# Designing a minibinder against a DUF4911 domain-containing protein

The target is a DUF4911 domain-containing protein from Myxococcota.

Target sequence: MNPNAGMAVRRIVVRAKDVVFVKGVVEAHDGLAHVFAESGGDLTLASAPDREAELDELARDLARELDGIVS

Starting binder: MNEIKEPDLSADIRIILYLISRNPDGESLDELAREVMAKLSPDARREFAAAGWTDGDIKDFLRRFRRFLLRRLR

Structure prediction before any mutation:
Amino acid sequence: MNPNAGMAVRRIVVRAKDVVFVKGVVEAHDGLAHVFAESGGDLTLASAPDREAELDELARDLARELDGIVS
Amino acid sequence: MNEIKEPDLSADIRIILYLISRNPDGESLDELAREVMAKLSPDARREFAAAGWTDGDIKDFLRRFRRFLLRRLR
Repeated sequence: MNPNAGMAVRRIVVRAKDVVFVKGVVEAHDGLAHVFAESGGDLTLASAPDREAELDELARDLARELDGIVS
Repeated sequence: MNEIKEPDLSADIRIILYLISRNPDGESLDELAREVMAKLSPDARREFAAAGWTDGDIKDFLRRFRRFLLRRLR
């Protein structure tokens, strides 16, 4: 099924030690996204659809900072 | 999904965010690190010690975190 139906979603893979950094940055962006951790540094960021461009920019910026992968 | 580890981290992160907002120029990293360490909860201090983070590791984290946030949030 589609657990994120109606949400904008980005997946970011970082080192497990960098999860605190990602969660902290998302916290600073006042309700932009919720962070889901599947295992270690495999994170899913979910936002309201109308903030997708902002989520995408943040996810790419985080991946660049942390040498992670965005998909 | 990870749904139960957030409350403790959020409180300490809010302290760090407050301290960064008070000192936005980025000139006093040593002072920021000292204030963060002084204001962290006992549980947060224990987590850092258990993870083997040194004062240098905390300072490196704060340097990157502050720089990133100031660039993002202006």

All structures here are modelled, so every effect on binding is a prediction rather than a measurement.

## Trial 1

Problem: What happens when the binder's fourth helix takes R to M at position 64 and R to K at position 67?

Solution: Predicted binding is reduced, so the starting binder remains the working design. Both arginines form salt bridges with the target's E65. M64 instead rests against the target's F21, E65 and L66, while K67 finds no lasting partner. The binder's R71 takes up a bridge to E65, apparently without making up the loss.

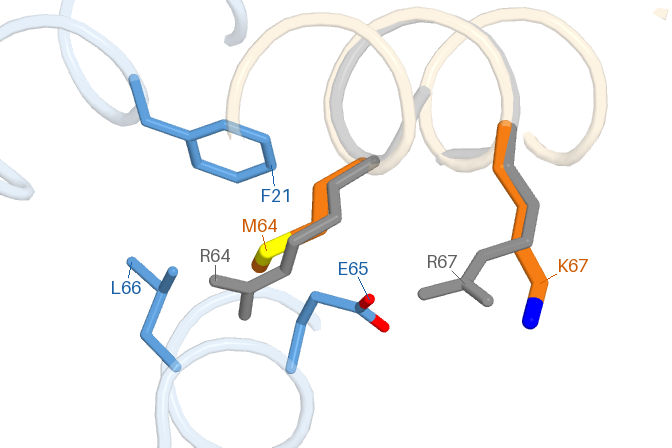
R to M at position 64 and R to K at position 67, with old side chains in gray, new ones in orange and the target's F21, E65 and L66 in blue. Only one of the repeated predictions is pictured each time, with dashes for its possible hydrogen bonds; the text follows the consensus of the predictions, so the two can differ.

## Trial 2

Problem: How does the binder fare with L to M at position 17, in the first helix, and R to Y at position 72, in the fourth?

Solution: Predicted affinity falls sharply. In the working design, L17 touches the target's A28, and R72 hydrogen-bonds to H29 and pairs with the acidic E57 and D61. Tyrosine cannot supply that positive charge, a plausible cause, but the variant has no reliable modelled placement to inspect.

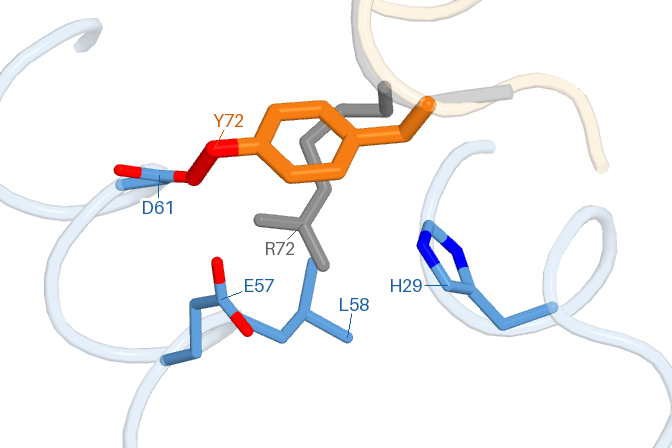
R to Y at position 72, with the target's H29, E57, L58 and D61.

## Trial 3

Problem: What follows from N to D at position 2, F to Y at position 61, F to W at position 65 and R to Q at position 67?

Solution: The variant is expected to be a weaker binder. Y61 and W65 still meet the target's F21 but lose V20 and V25 respectively, so larger rings bring no extra coverage of this nonpolar patch. Neutral Q67 gives up the bridge to the target's E65, which R71 picks up. Position 2 stays off the interface.

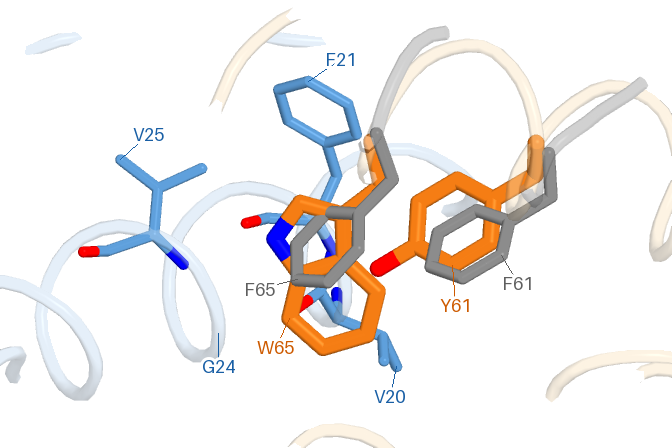
F to W at position 65 and F to Y at position 61, with the target's V20, F21, G24 and V25.

## Trial 4

Problem: What is the effect of E to P at position 6, I to V at position 13, L to E at position 17 and R to Y at position 64?

Solution: The set is predicted to destabilize the complex, and its binding geometry is uncertain. It removes the charges that pair with the target's K23 and E65, shortens the side chain lying on G24 and E27, and puts an acid where leucine meets A28. Any of these could contribute.

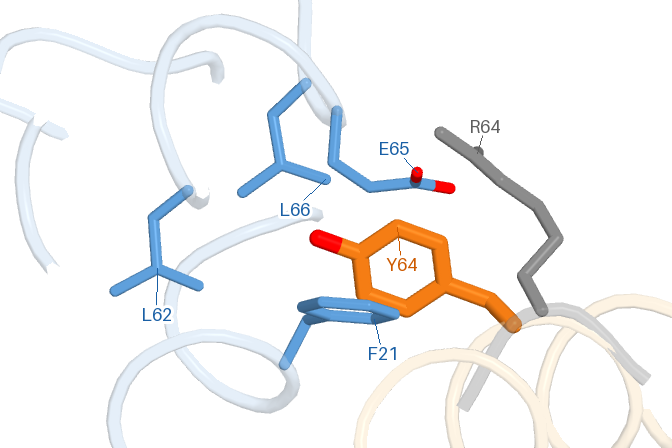
R to Y at position 64, with the variant laid onto the earlier pose beside the target's F21, L62, E65 and L66.

## Trial 5

Problem: How do L to V at position 17 and F to M at position 61 affect the complex?

Solution: Predicted affinity falls. V17 still reaches the target's A28, but M61 only grazes F21, whereas phenylalanine covers both V20 and F21. This suggests that a flat ring suits the patch better than a flexible chain, though neither change is tested alone.

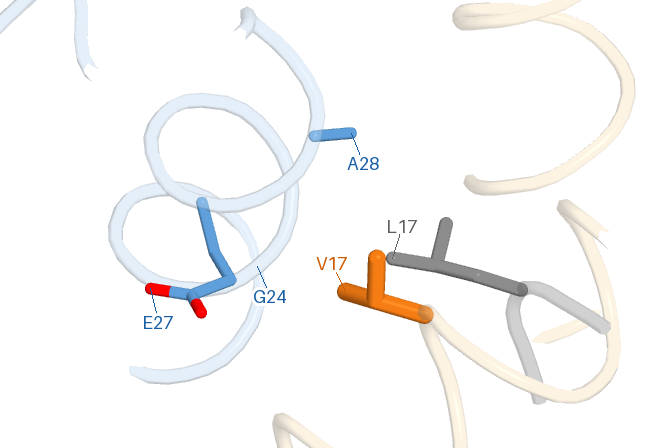
L to V at position 17, with the target's G24, E27 and A28.

## Trial 6

Problem: What comes of E to V at position 47, in the third helix, and W to Y at position 53, in the loop after it?

Solution: Predicted binding is improved, and this becomes the working design. Neither original residue holds the target steadily. Y53 now lies against the target's K17 and hydrogen-bonds to its backbone, while nonpolar V47 brushes V20. Together they seem to extend the interface.

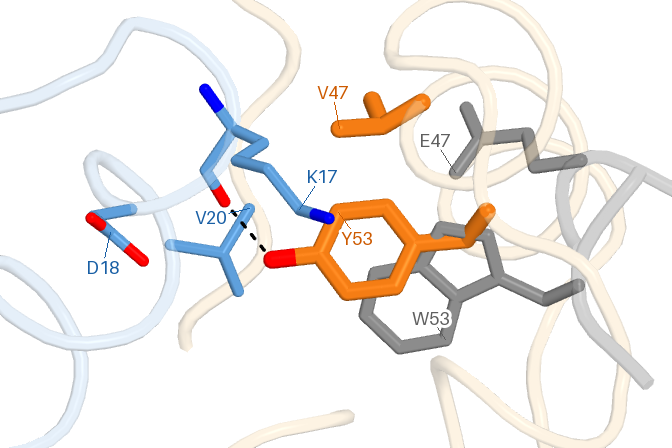
W to Y at position 53 and E to V at position 47, with the target's K17, D18 and V20.

## Trial 7

Problem: How does the binder respond to I to L at position 4, K to W at position 5, S to G at position 10 and F to L at position 65?

Solution: It is expected to be a stronger binder, and all four changes enter the working design. In the N-terminal loop, previously idle position 5 now lies against the target's K17, V19 and V20 and hydrogen-bonds to the A16 backbone. L65 keeps F21 but releases G24 and V25, and L4 and G10 have no steady partners. The tryptophan may outweigh these losses, along with the lost I13 contact to the target's G24 and R67 bridge to its E65.

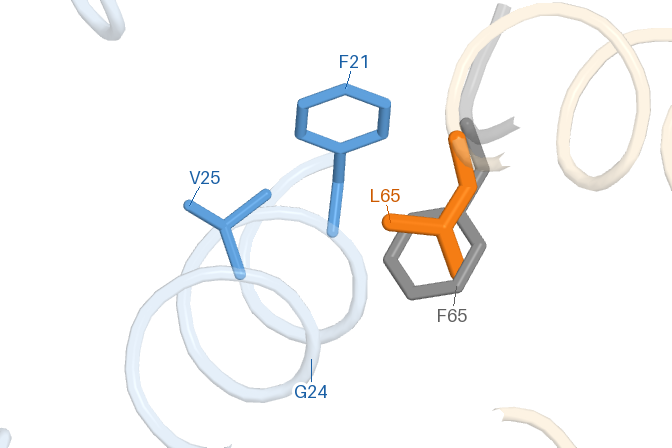
F to L at position 65, with the target's F21, G24 and V25.

## Trial 8

Problem: What results from L to V at position 4, W to F at position 5, R to K at position 14 and L to M at position 65?

Solution: Predicted binding is greatly reduced. F5, smaller and lacking tryptophan's ring NH, retains none of its contacts, which may be the main cost. V4 stays unengaged, K14 preserves a salt bridge to the target's E27, and M65 touches G24 as well as F21.

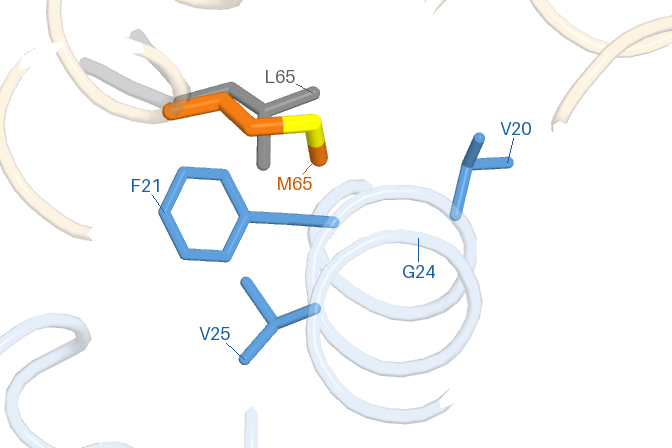
L to M at position 65, with the target's V20, F21, G24 and V25.

## Trial 9

Problem: What do R to Y at position 64 and R to L at position 72 do together?

Solution: They are predicted to destabilize the complex severely, and no dependable pose emerges. R64 pairs with the target's E65, although it also sits near the like-charged R15. R72 bridges to E57 and D61. Removing both probably leaves this acidic surface with too few partners.

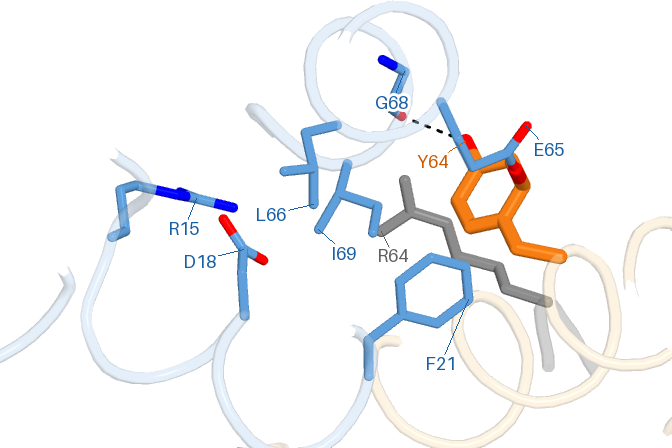
R to Y at position 64, with the target's R15, D18, F21, E65, L66, G68 and I69.

## Trial 10

Problem: Where do L to F at position 17 and L to V at position 65 leave the binder?

Solution: Predicted affinity falls steeply. F17 keeps the target's A28 but loses E27, and V65 still touches F21. The binder shifts, with its E3 and L4 reaching the target's F36 and A37 while W5 leaves A16, K17 and V19. The altered side-chain shapes may seat the helices less well.

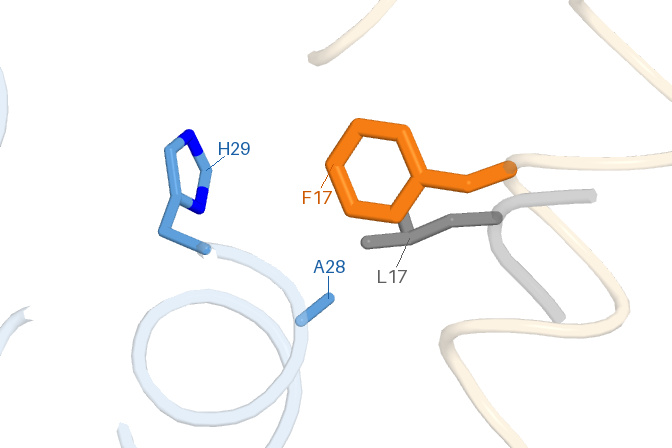
L to F at position 17, with the old binder laid onto the new pose beside the target's A28 and H29.

## Trial 11

Problem: What happens with M to Y at position 1 and F to Y at position 61?

Solution: The result is expected to be a much weaker binder. Y61 keeps the target's V20 and F21 and even adds a hydrogen bond to the V20 backbone. However, Y1 loses methionine's faint contact with E38, and W5 lets go of A16, K17 and V20. The loop's detachment may matter, but the contacts do not settle the cause.

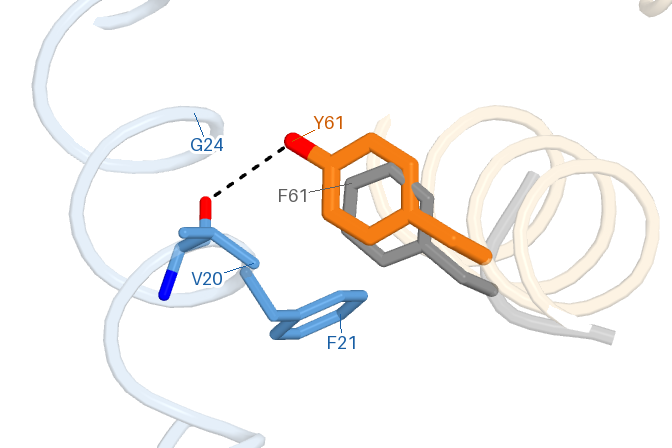
F to Y at position 61, with the target's V20, F21 and G24.

## Trial 12

Problem: What is the outcome of L to F at position 65 and R to Q at position 72?

Solution: Predicted binding is heavily reduced. F65 recovers the target's G24 and V25. Q72 touches H29 and hydrogen-bonds to D61, but being neutral it cannot form arginine's salt bridges with E57 and D61. W5 also loses contacts. Lost charge is a likely factor, as with the other replacements at position 72.

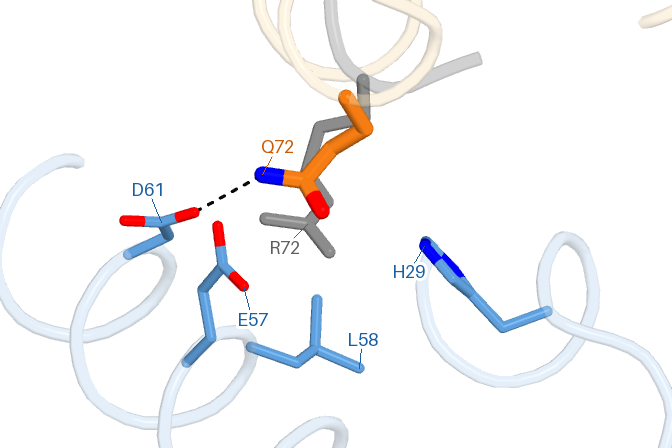
R to Q at position 72, with the target's H29, E57, L58 and D61.

## Trial 13

Problem: How do N to Q at position 2 and R to H at position 64 play out?

Solution: Predicted binding is essentially unchanged, and the working design stays. H64 trades the salt bridge with the target's E65 for a hydrogen bond, touches F21 and avoids the repulsion from R15. The pose shifts: Q2 forms a backbone hydrogen bond with A37 in place of asparagine's with G40, and W5 loses contacts. Gains and losses appear to cancel.

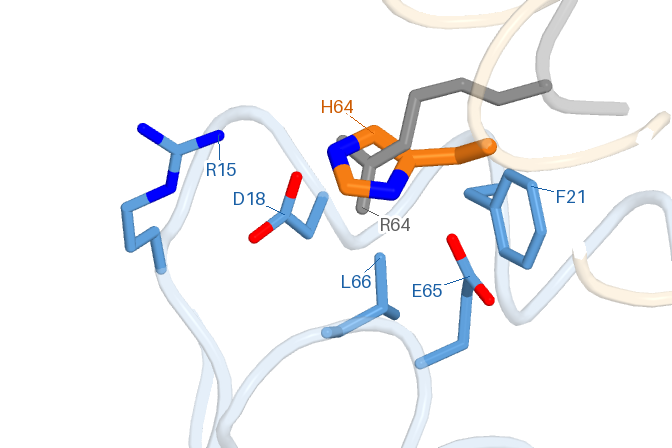
R to H at position 64, with the target's R15, D18, F21, E65 and L66.

## Trial 14

Problem: What follows from D to N at position 8, in the N-terminal loop, and R to S at position 64?

Solution: Predicted affinity rises, making this the working design. Small, polar S64 touches the target's F21 and hydrogen-bonds to E65 without placing a positive charge near R15. N8 settles against E27, which aspartate would tend to repel. The binder shifts, bringing P7 to the target's K23 and L9 to K23 and G24, while W5 leaves A16 and K17. Relief of charge repulsion at either site could explain the gain.

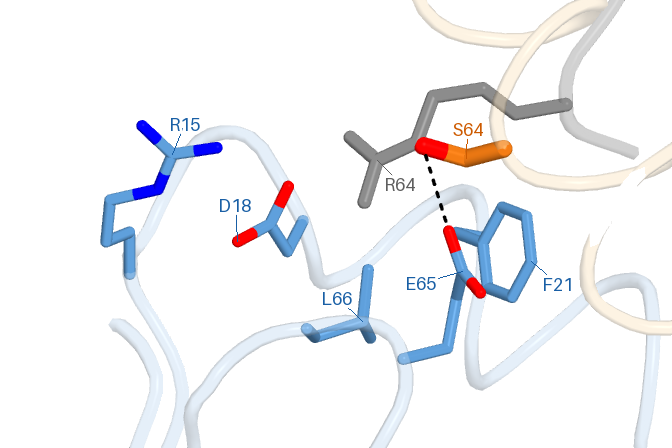
R to S at position 64, with the target's R15, D18, F21, E65 and L66.

## Trial 15

Problem: What is the effect of E to Y at position 6, G to K at position 10, S to M at position 64 and L to I at position 65?

Solution: Predicted affinity falls a long way, and the binder cannot be placed with confidence. E6 only skims the target's K23, but G10 lies close to G24, E27 and A28, where lysine may not fit. M64 lacks serine's hydroxyl for bonding to E65, and I65 reshapes a contact with F21. Their separate effects are unknown.

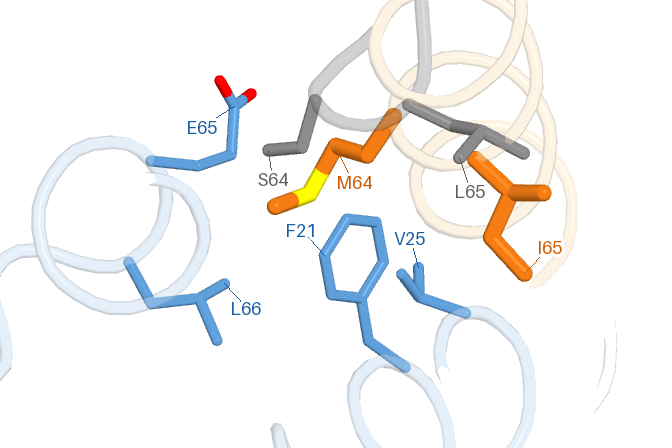
S to M at position 64 and L to I at position 65, with the target's F21, V25, E65 and L66.

## Trial 16

Problem: What comes of W to N at position 5, V to I at position 47, Y to V at position 53 and F to P at position 68?

Solution: These changes are predicted to destabilize the complex greatly, leaving no trustworthy pose. F68 nestles among the target's F21, V25, L58, D61, L62 and E65, and proline would both vacate that site and strain the fourth helix. V53 also cannot make tyrosine's hydrogen bond to K17. Both seem likelier causes than the mild change beside V20 at position 47 or the loss of W5, which now only grazes V35.

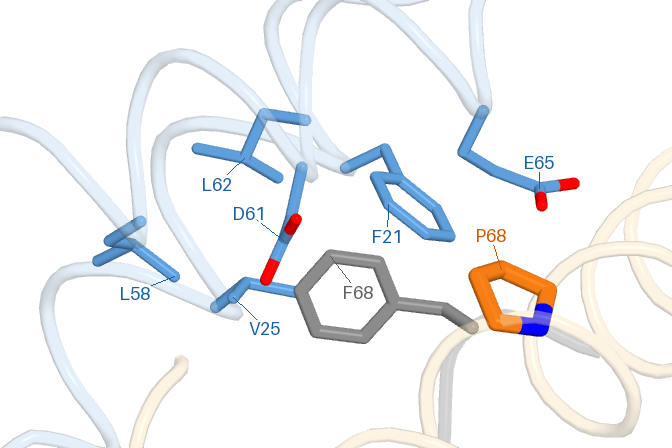
F to P at position 68, with the variant laid onto the earlier pose beside the target's F21, V25, L58, D61, L62 and E65.

## The final design

The best design comes from trial 14 and also carries the changes from trials 6 and 7. It has a confidently modelled interface and is expected to be a much stronger binder than the start.

Final sequence: MNELWEPNLGADIRIILYLISRNPDGESLDELAREVMAKLSPDARRVFAAAGYTDGDIKDFLRSLRRFLLRRLR

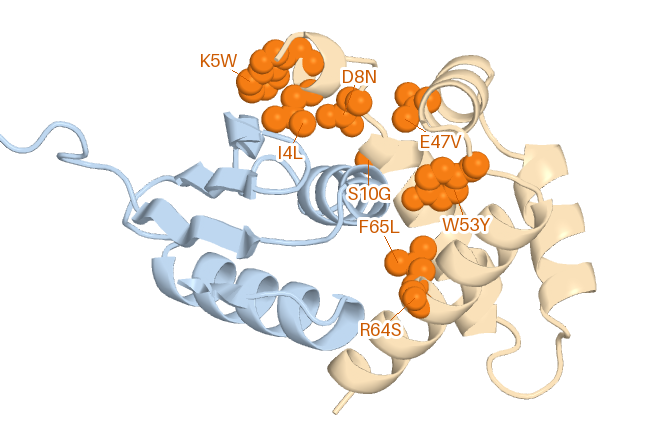
The final complex, with the target in pale blue, the binder in pale orange and side chains that differ from the start as orange spheres.

## What this target wants

Since changes always come in groups, preferences at single positions are inferences. The predictions favor nonpolar cover for the target's V20, F21, V25, L58 and L62, supplied by the binder's F68, F61 and L65 and extended by V47 and F48. At the edge of this patch, they favor Y53 bonding to the backbone of the target's K17, with the binder's D57 pairing with its charge.

For the target's acidic D61 and E65, they favor arginines at binder positions 67, 71 and 72, with a small polar residue at position 64, near the target's R15. Along the target's K23 to A28, they favor neutral N8, compact G10 and nonpolar L9 and I13. W5 appears useful in one pose but is marginal in the final one.

The predictions argue against removing the charge at position 72, replacing F61 or L17, putting tyrosine or methionine at position 64, or placing proline in the fourth helix.